Mutating an antibody Fv against a STAS-like domain

The target is a STAS-like domain-containing protein from Lactobacillales. Its site combines a helical surface with neighbouring strands and loops, mixing hydrophobic and charged side chains.

Target sequence: MVIIDVKKEIDFVNNNDSGLELNKTIKSFFDKGQRVIVSFNGITEVSSSFVNSAFIELLNDYSFSYIRENLGFKNSNKQINELIKNRFTFEISNVHSY

Starting Fv: VH: QVQLQESGPGLVKPSETLSLTCTVSGGSITGLDVSWGWIRQPPGKGLEWIGSIFALVLTSYNPSLKSRVTISVDTSKNQFSLKMNSMTAADTAVYYCARALLGLGGDEHPFLSLSIDYWGQGTLVTVSS VL: QSALTQPPSVSGAPGQRVAISCTGSSANIGAGNSVHWYQQLPRTAPKLLIYGNSKRPSGVPDRFSGSQSGTSASLVITGLQPEDEADYFCQSENPRLDIIVFGTGTKVTVL

All structures and binding outcomes here are computed predictions, not measurements. Numbering is sequential along each chain. Binder residues carry the label VH or VL, and unlabelled residues belong to the target. Each candidate is made from, and compared with, the best design so far, called the template.

1. Is VL A31G predicted to bind more or less tightly than the template? Prediction: less tightly. The CDR-L1 alanine makes a backbone hydrogen bond to target R35, whereas glycine has no lasting contact. Glycine can form the same bond in principle, so its extra flexibility may be what lets the loop slip away.

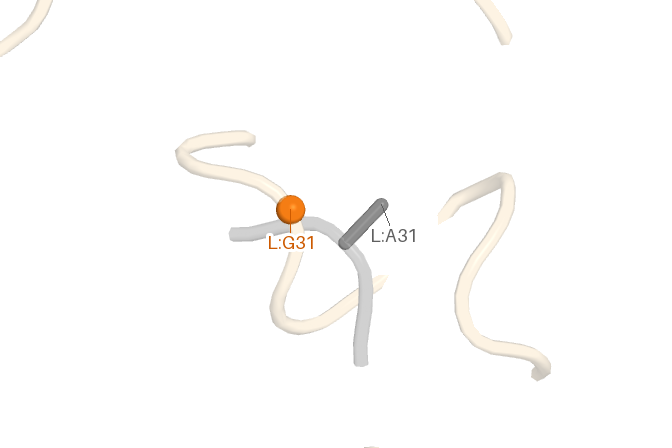
VL A31G, with the old binder laid onto the new pose, shows old in gray and new in orange, while target residues, blue in close-ups, are too distant to be drawn. In every panel, a dashed line is a polar contact in that particular model; the discussion ignores those that don't recur across predictions.

2. Is VH F111D expected to be a better binder than the template? Prediction: no, a poorer one. The CDR-H3 phenylalanine lies against target E69, N70, L71 and G72. Aspartate holds none of them, and the pose shifts. A short, charged side chain probably cannot replace the broad ring, particularly beside acidic E69.

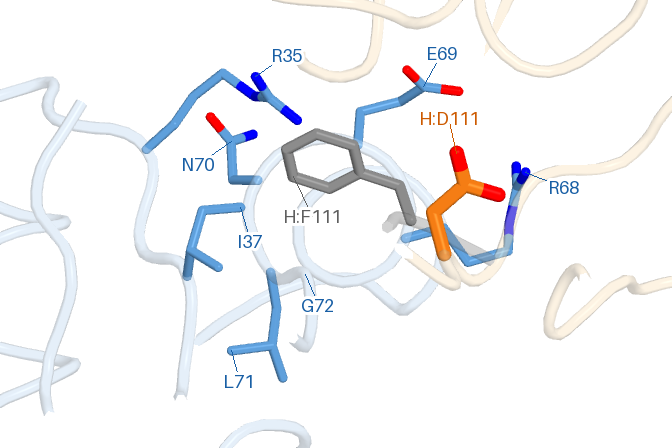
VH F111D is shown with target R35, I37 and R68 through G72.

3. Is VH S113G predicted to improve on the template? Prediction: no, it is a large step backward. This CDR-H3 serine only grazes target R68, so losing that contact hardly explains the result. The pose shifts, and VH P110 leaves I37 and G72, suggesting that glycine disturbs the shape of the loop.

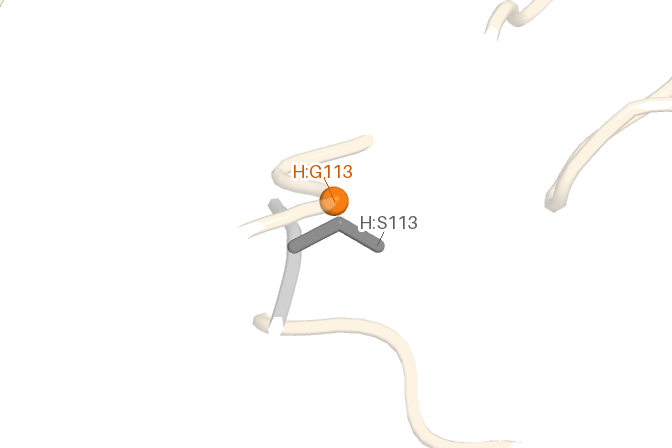
VH S113G is shown with the old binder laid onto the new pose and no target residue near enough to draw.

4. Is VH L102F a predicted gain, loss or wash? Prediction: a large loss. Leucine in CDR-H3 rests against target K85, while phenylalanine meets F64 and R68 instead. The ring may crowd a patch already occupied by VH L112, though the contacts alone do not explain so large an effect.

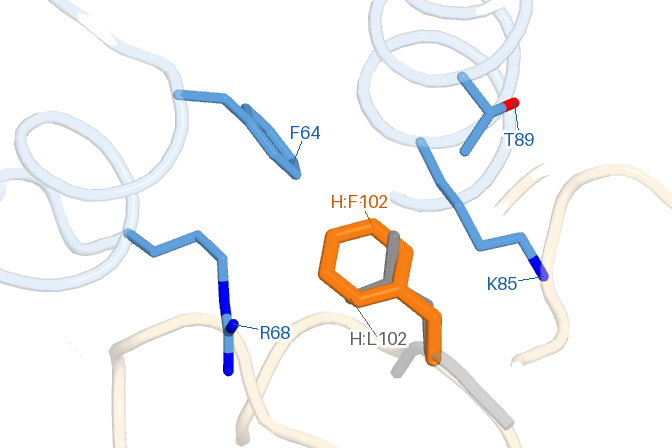
VH L102F is shown with target F64, R68, K85 and T89.

5. Does VH L102Y bring stronger modelled binding than the template's? Prediction: no, binding weakens. Tyrosine trades leucine's packing against target K85 for a hydrogen bond to R68 and a backbone hydrogen bond to K85. The pose moves, and the salt bridge from VH D33 to K85 breaks. With both aromatic replacements faring poorly, this position seems to suit a smaller, aliphatic side chain.

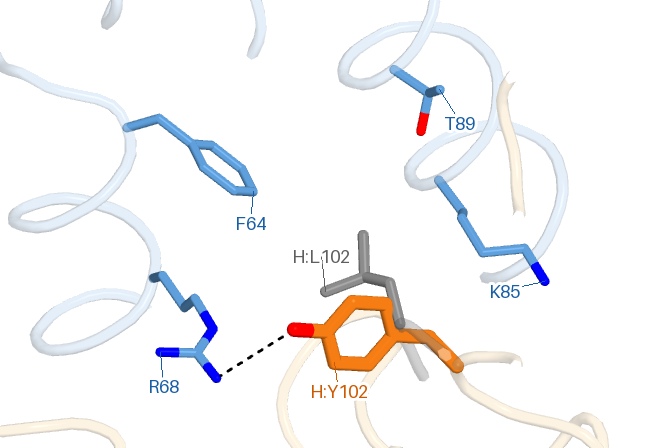
VH L102Y is shown with target F64, R68, K85 and T89.

6. What outcome would you anticipate from VH P110Q? Prediction: an improvement. The CDR-H3 proline touches target I37, G72, F73 and K74 and forms a backbone-to-backbone hydrogen bond with F73. Glutamine keeps only that bond, but VH E108 gains a salt bridge to K74, and VH H109 settles against M1 and I37. Removing proline's constraint plausibly lets its neighbours fit the target's strands. This candidate becomes the template.

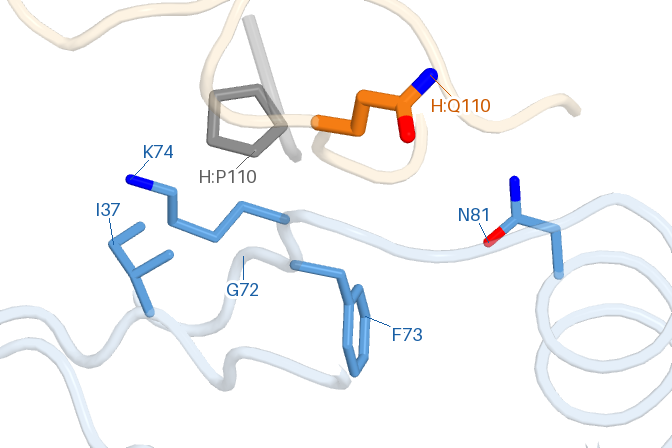
VH P110Q is shown with target I37, G72, F73, K74 and N81.

7. Should VH F111R bind more or less tightly than the new template? Prediction: less tightly. Phenylalanine now covers target I37, E69, L71 and G72. Arginine makes a hydrogen bond to the E69 backbone but brings its positive charge close to R35. Lost packing and charge repulsion probably outweigh the added bond.

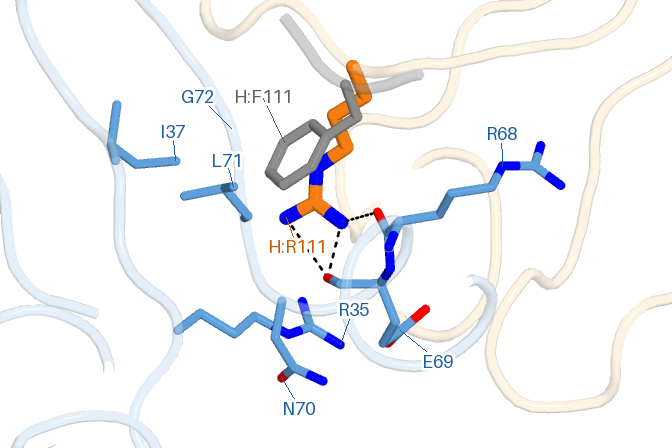
VH F111R is shown with target R35, I37 and R68 through G72.

8. Does VH L58P make a better predicted binder than the template? Prediction: no, a much poorer one. The CDR-H2 leucine leans on the helical target residues I92 and H96, and proline keeps no stable contact. VH V57 also loses H96, and VH L32 loses S93. Proline may therefore distort the loop as well as remove hydrophobic surface.

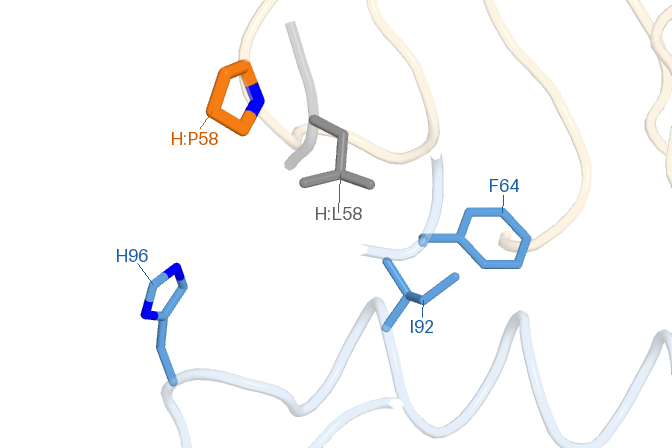
VH L58P is shown with target F64, I92 and H96.

9. Would you expect VH L112I to improve on the template? Prediction: no, it falls far behind. This CDR-H3 leucine nestles among target F64, R68, K85 and F88. Isoleucine adds a backbone hydrogen bond to R68 but no longer reaches K85, and the salt bridge from VH E108 to K74 disappears. The side chains are equal in size, so branching next to the backbone is the likely difficulty.

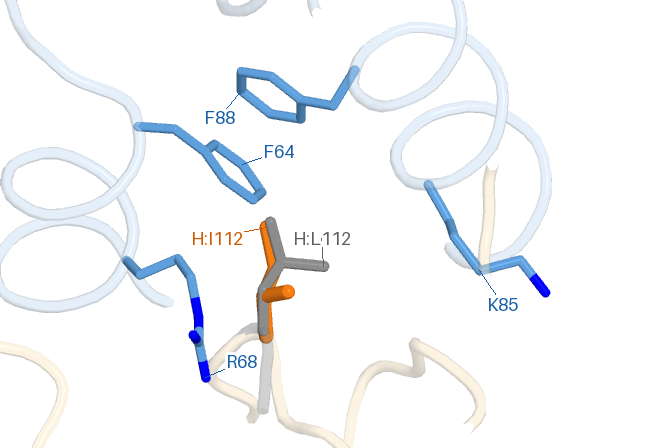
VH L112I is shown with target F64, R68, K85 and F88.

10. Gain, loss or wash for VH F111T? Prediction: a loss. Threonine merely brushes target R68, L71 and G72, in place of the ring's packing from I37 across to G72. VH E108 and VH H109 also let go of K74. Acidic, basic and small polar replacements all fall short here, which suggests that a broad hydrophobic face is what matters.

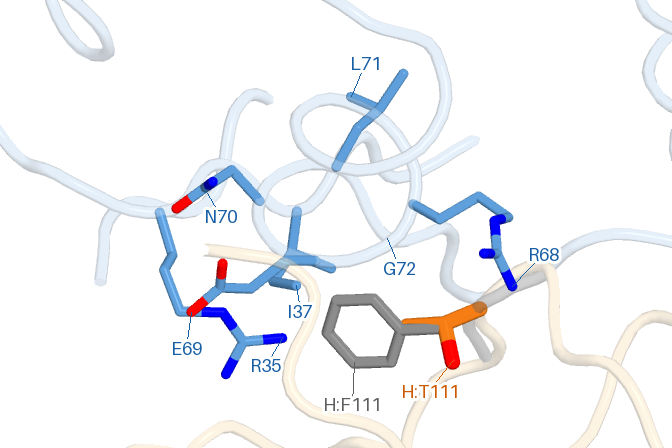
VH F111T is shown with target R35, I37 and R68 through G72.

11. Does VL D98E strengthen computed binding? Prediction: no, it roughly matches the template. Either acid in CDR-L3 forms a hydrogen bond with target S65, and the longer glutamate also rests against it. Preserving the same polar interaction apparently changes little, and the template keeps aspartate.

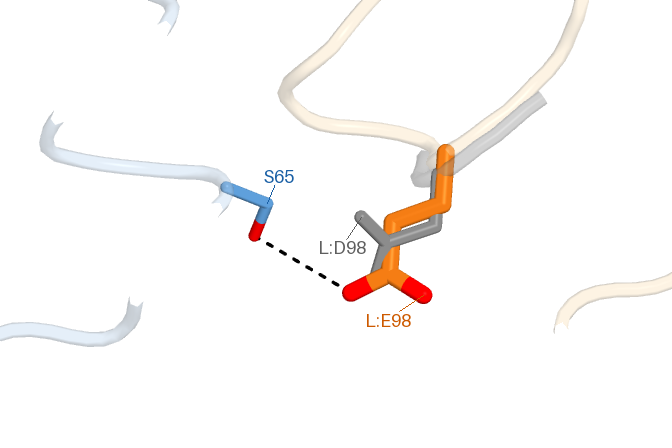
VL D98E is shown with target S65.

12. What would you expect if VH L32E were tried? Prediction: essentially no change. The CDR-H1 leucine touches target F90 and S93, and glutamate retains both while adding T89. Its methylene groups may supply enough packing while the charge stays exposed to water. The mutation is not carried forward.

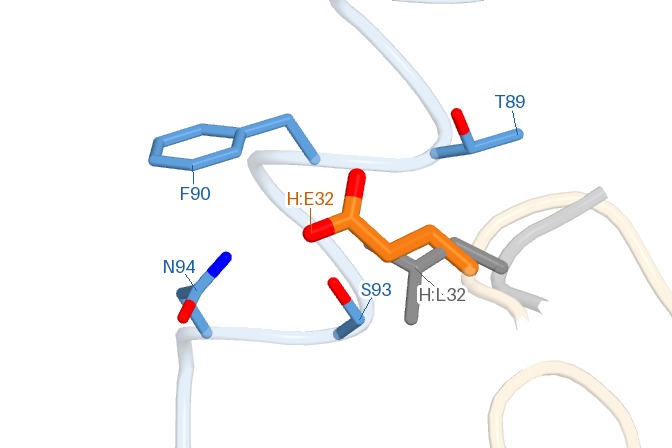
VH L32E is shown with target T89, F90, S93 and N94.

13. Is VL E93Y modelled as binding more or less tightly than the template? Prediction: far less tightly. The CDR-L3 glutamate forms a salt bridge with target R68, which tyrosine only skims. The bridge from VH E108 to K74 and the contact of VH L112 with K85 also vanish. The likely cause is that a bulky, neutral ring deprives R68 of its charge partner.

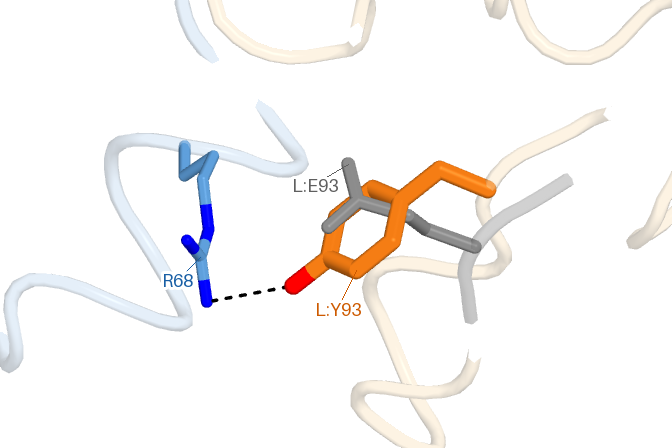
VL E93Y is shown with target R68.

14. Is VH L112F expected to be a better binder than the template? Prediction: yes, it is the better binder. Phenylalanine contacts the same target residues as leucine: F64, R68, K85 and F88. Its ring presumably fills the space between the aromatic residues and the long basic side chains more completely. VH F111 loses contact with E69, but that also happens in unchanged and poorer candidates, so it says little about outcome. This candidate becomes the template.

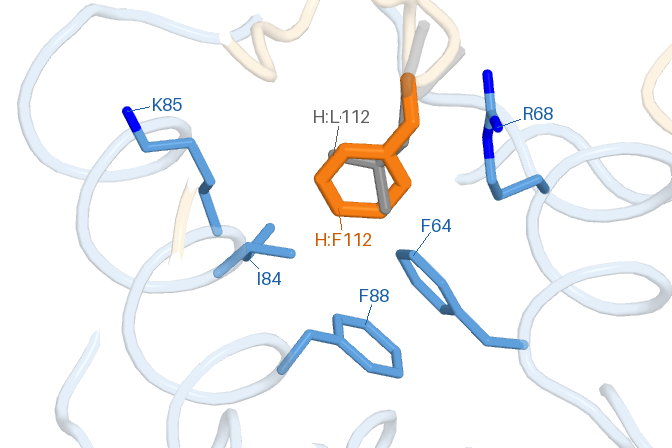
VH L112F is shown with target F64, R68, I84, K85 and F88.

15. Is VH F112G predicted to be an improvement on this template? Prediction: no, it is a large step backward. Without the ring, packing against target F64, K85 and F88 is gone, only a faint touch on R68 remains, and the pose shifts. An emptied pocket and a looser backbone probably both contribute. Phenylalanine stays.

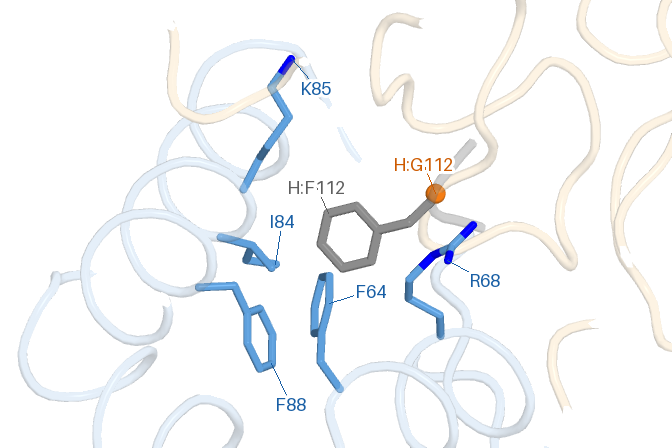
VH F112G is shown with target F64, R68, I84, K85 and F88.

The best design overall is VH P110Q/L112F. It is predicted to bind far better than the starting Fv, and its interface is modelled with confidence.

Final Fv: VH: QVQLQESGPGLVKPSETLSLTCTVSGGSITGLDVSWGWIRQPPGKGLEWIGSIFALVLTSYNPSLKSRVTISVDTSKNQFSLKMNSMTAADTAVYYCARALLGLGGDEHQFFSLSIDYWGQGTLVTVSS VL: QSALTQPPSVSGAPGQRVAISCTGSSANIGAGNSVHWYQQLPRTAPKLLIYGNSKRPSGVPDRFSGSQSGTSASLVITGLQPEDEADYFCQSENPRLDIIVFGTGTKVTVL

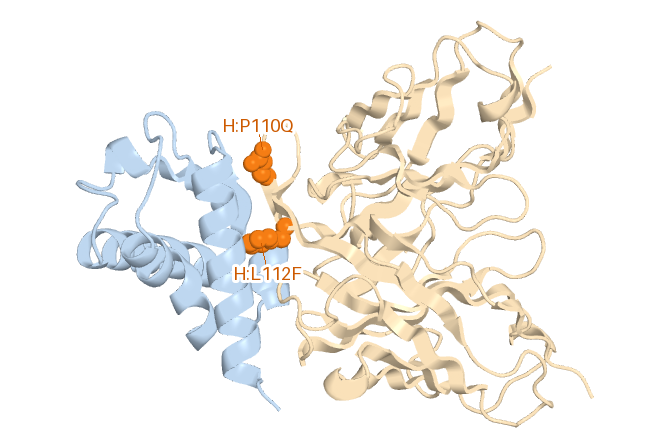
The whole final complex is shown with the target pale blue, the binder pale orange and the VH P110Q/L112F side chains as orange spheres.

The predictions favor a binder whose CDR-H3 spans the target's helices and strands. On the helical side, they prefer phenylalanine at VH 112, among F64, R68, K85 and F88, and leucine rather than an aromatic residue at VH 102. On the strand side, they prefer a hydrophobic ring at VH 111 and glutamine over proline at VH 110, with the backbone bond to F73 retained and VH E108 paired with K74.

Around that loop, they favor an acid at VL 93 facing R68, leucine at VH 58 against I92, and alanine at VL 31 beside R35. VH 32 and VL 98 each tolerate glutamate without benefit. The changes to avoid are glycine at VL 31, VH 112 or VH 113, proline at VH 58, β-branched isoleucine at VH 112, polar or charged residues at VH 111, and loss of the salt bridge to R68.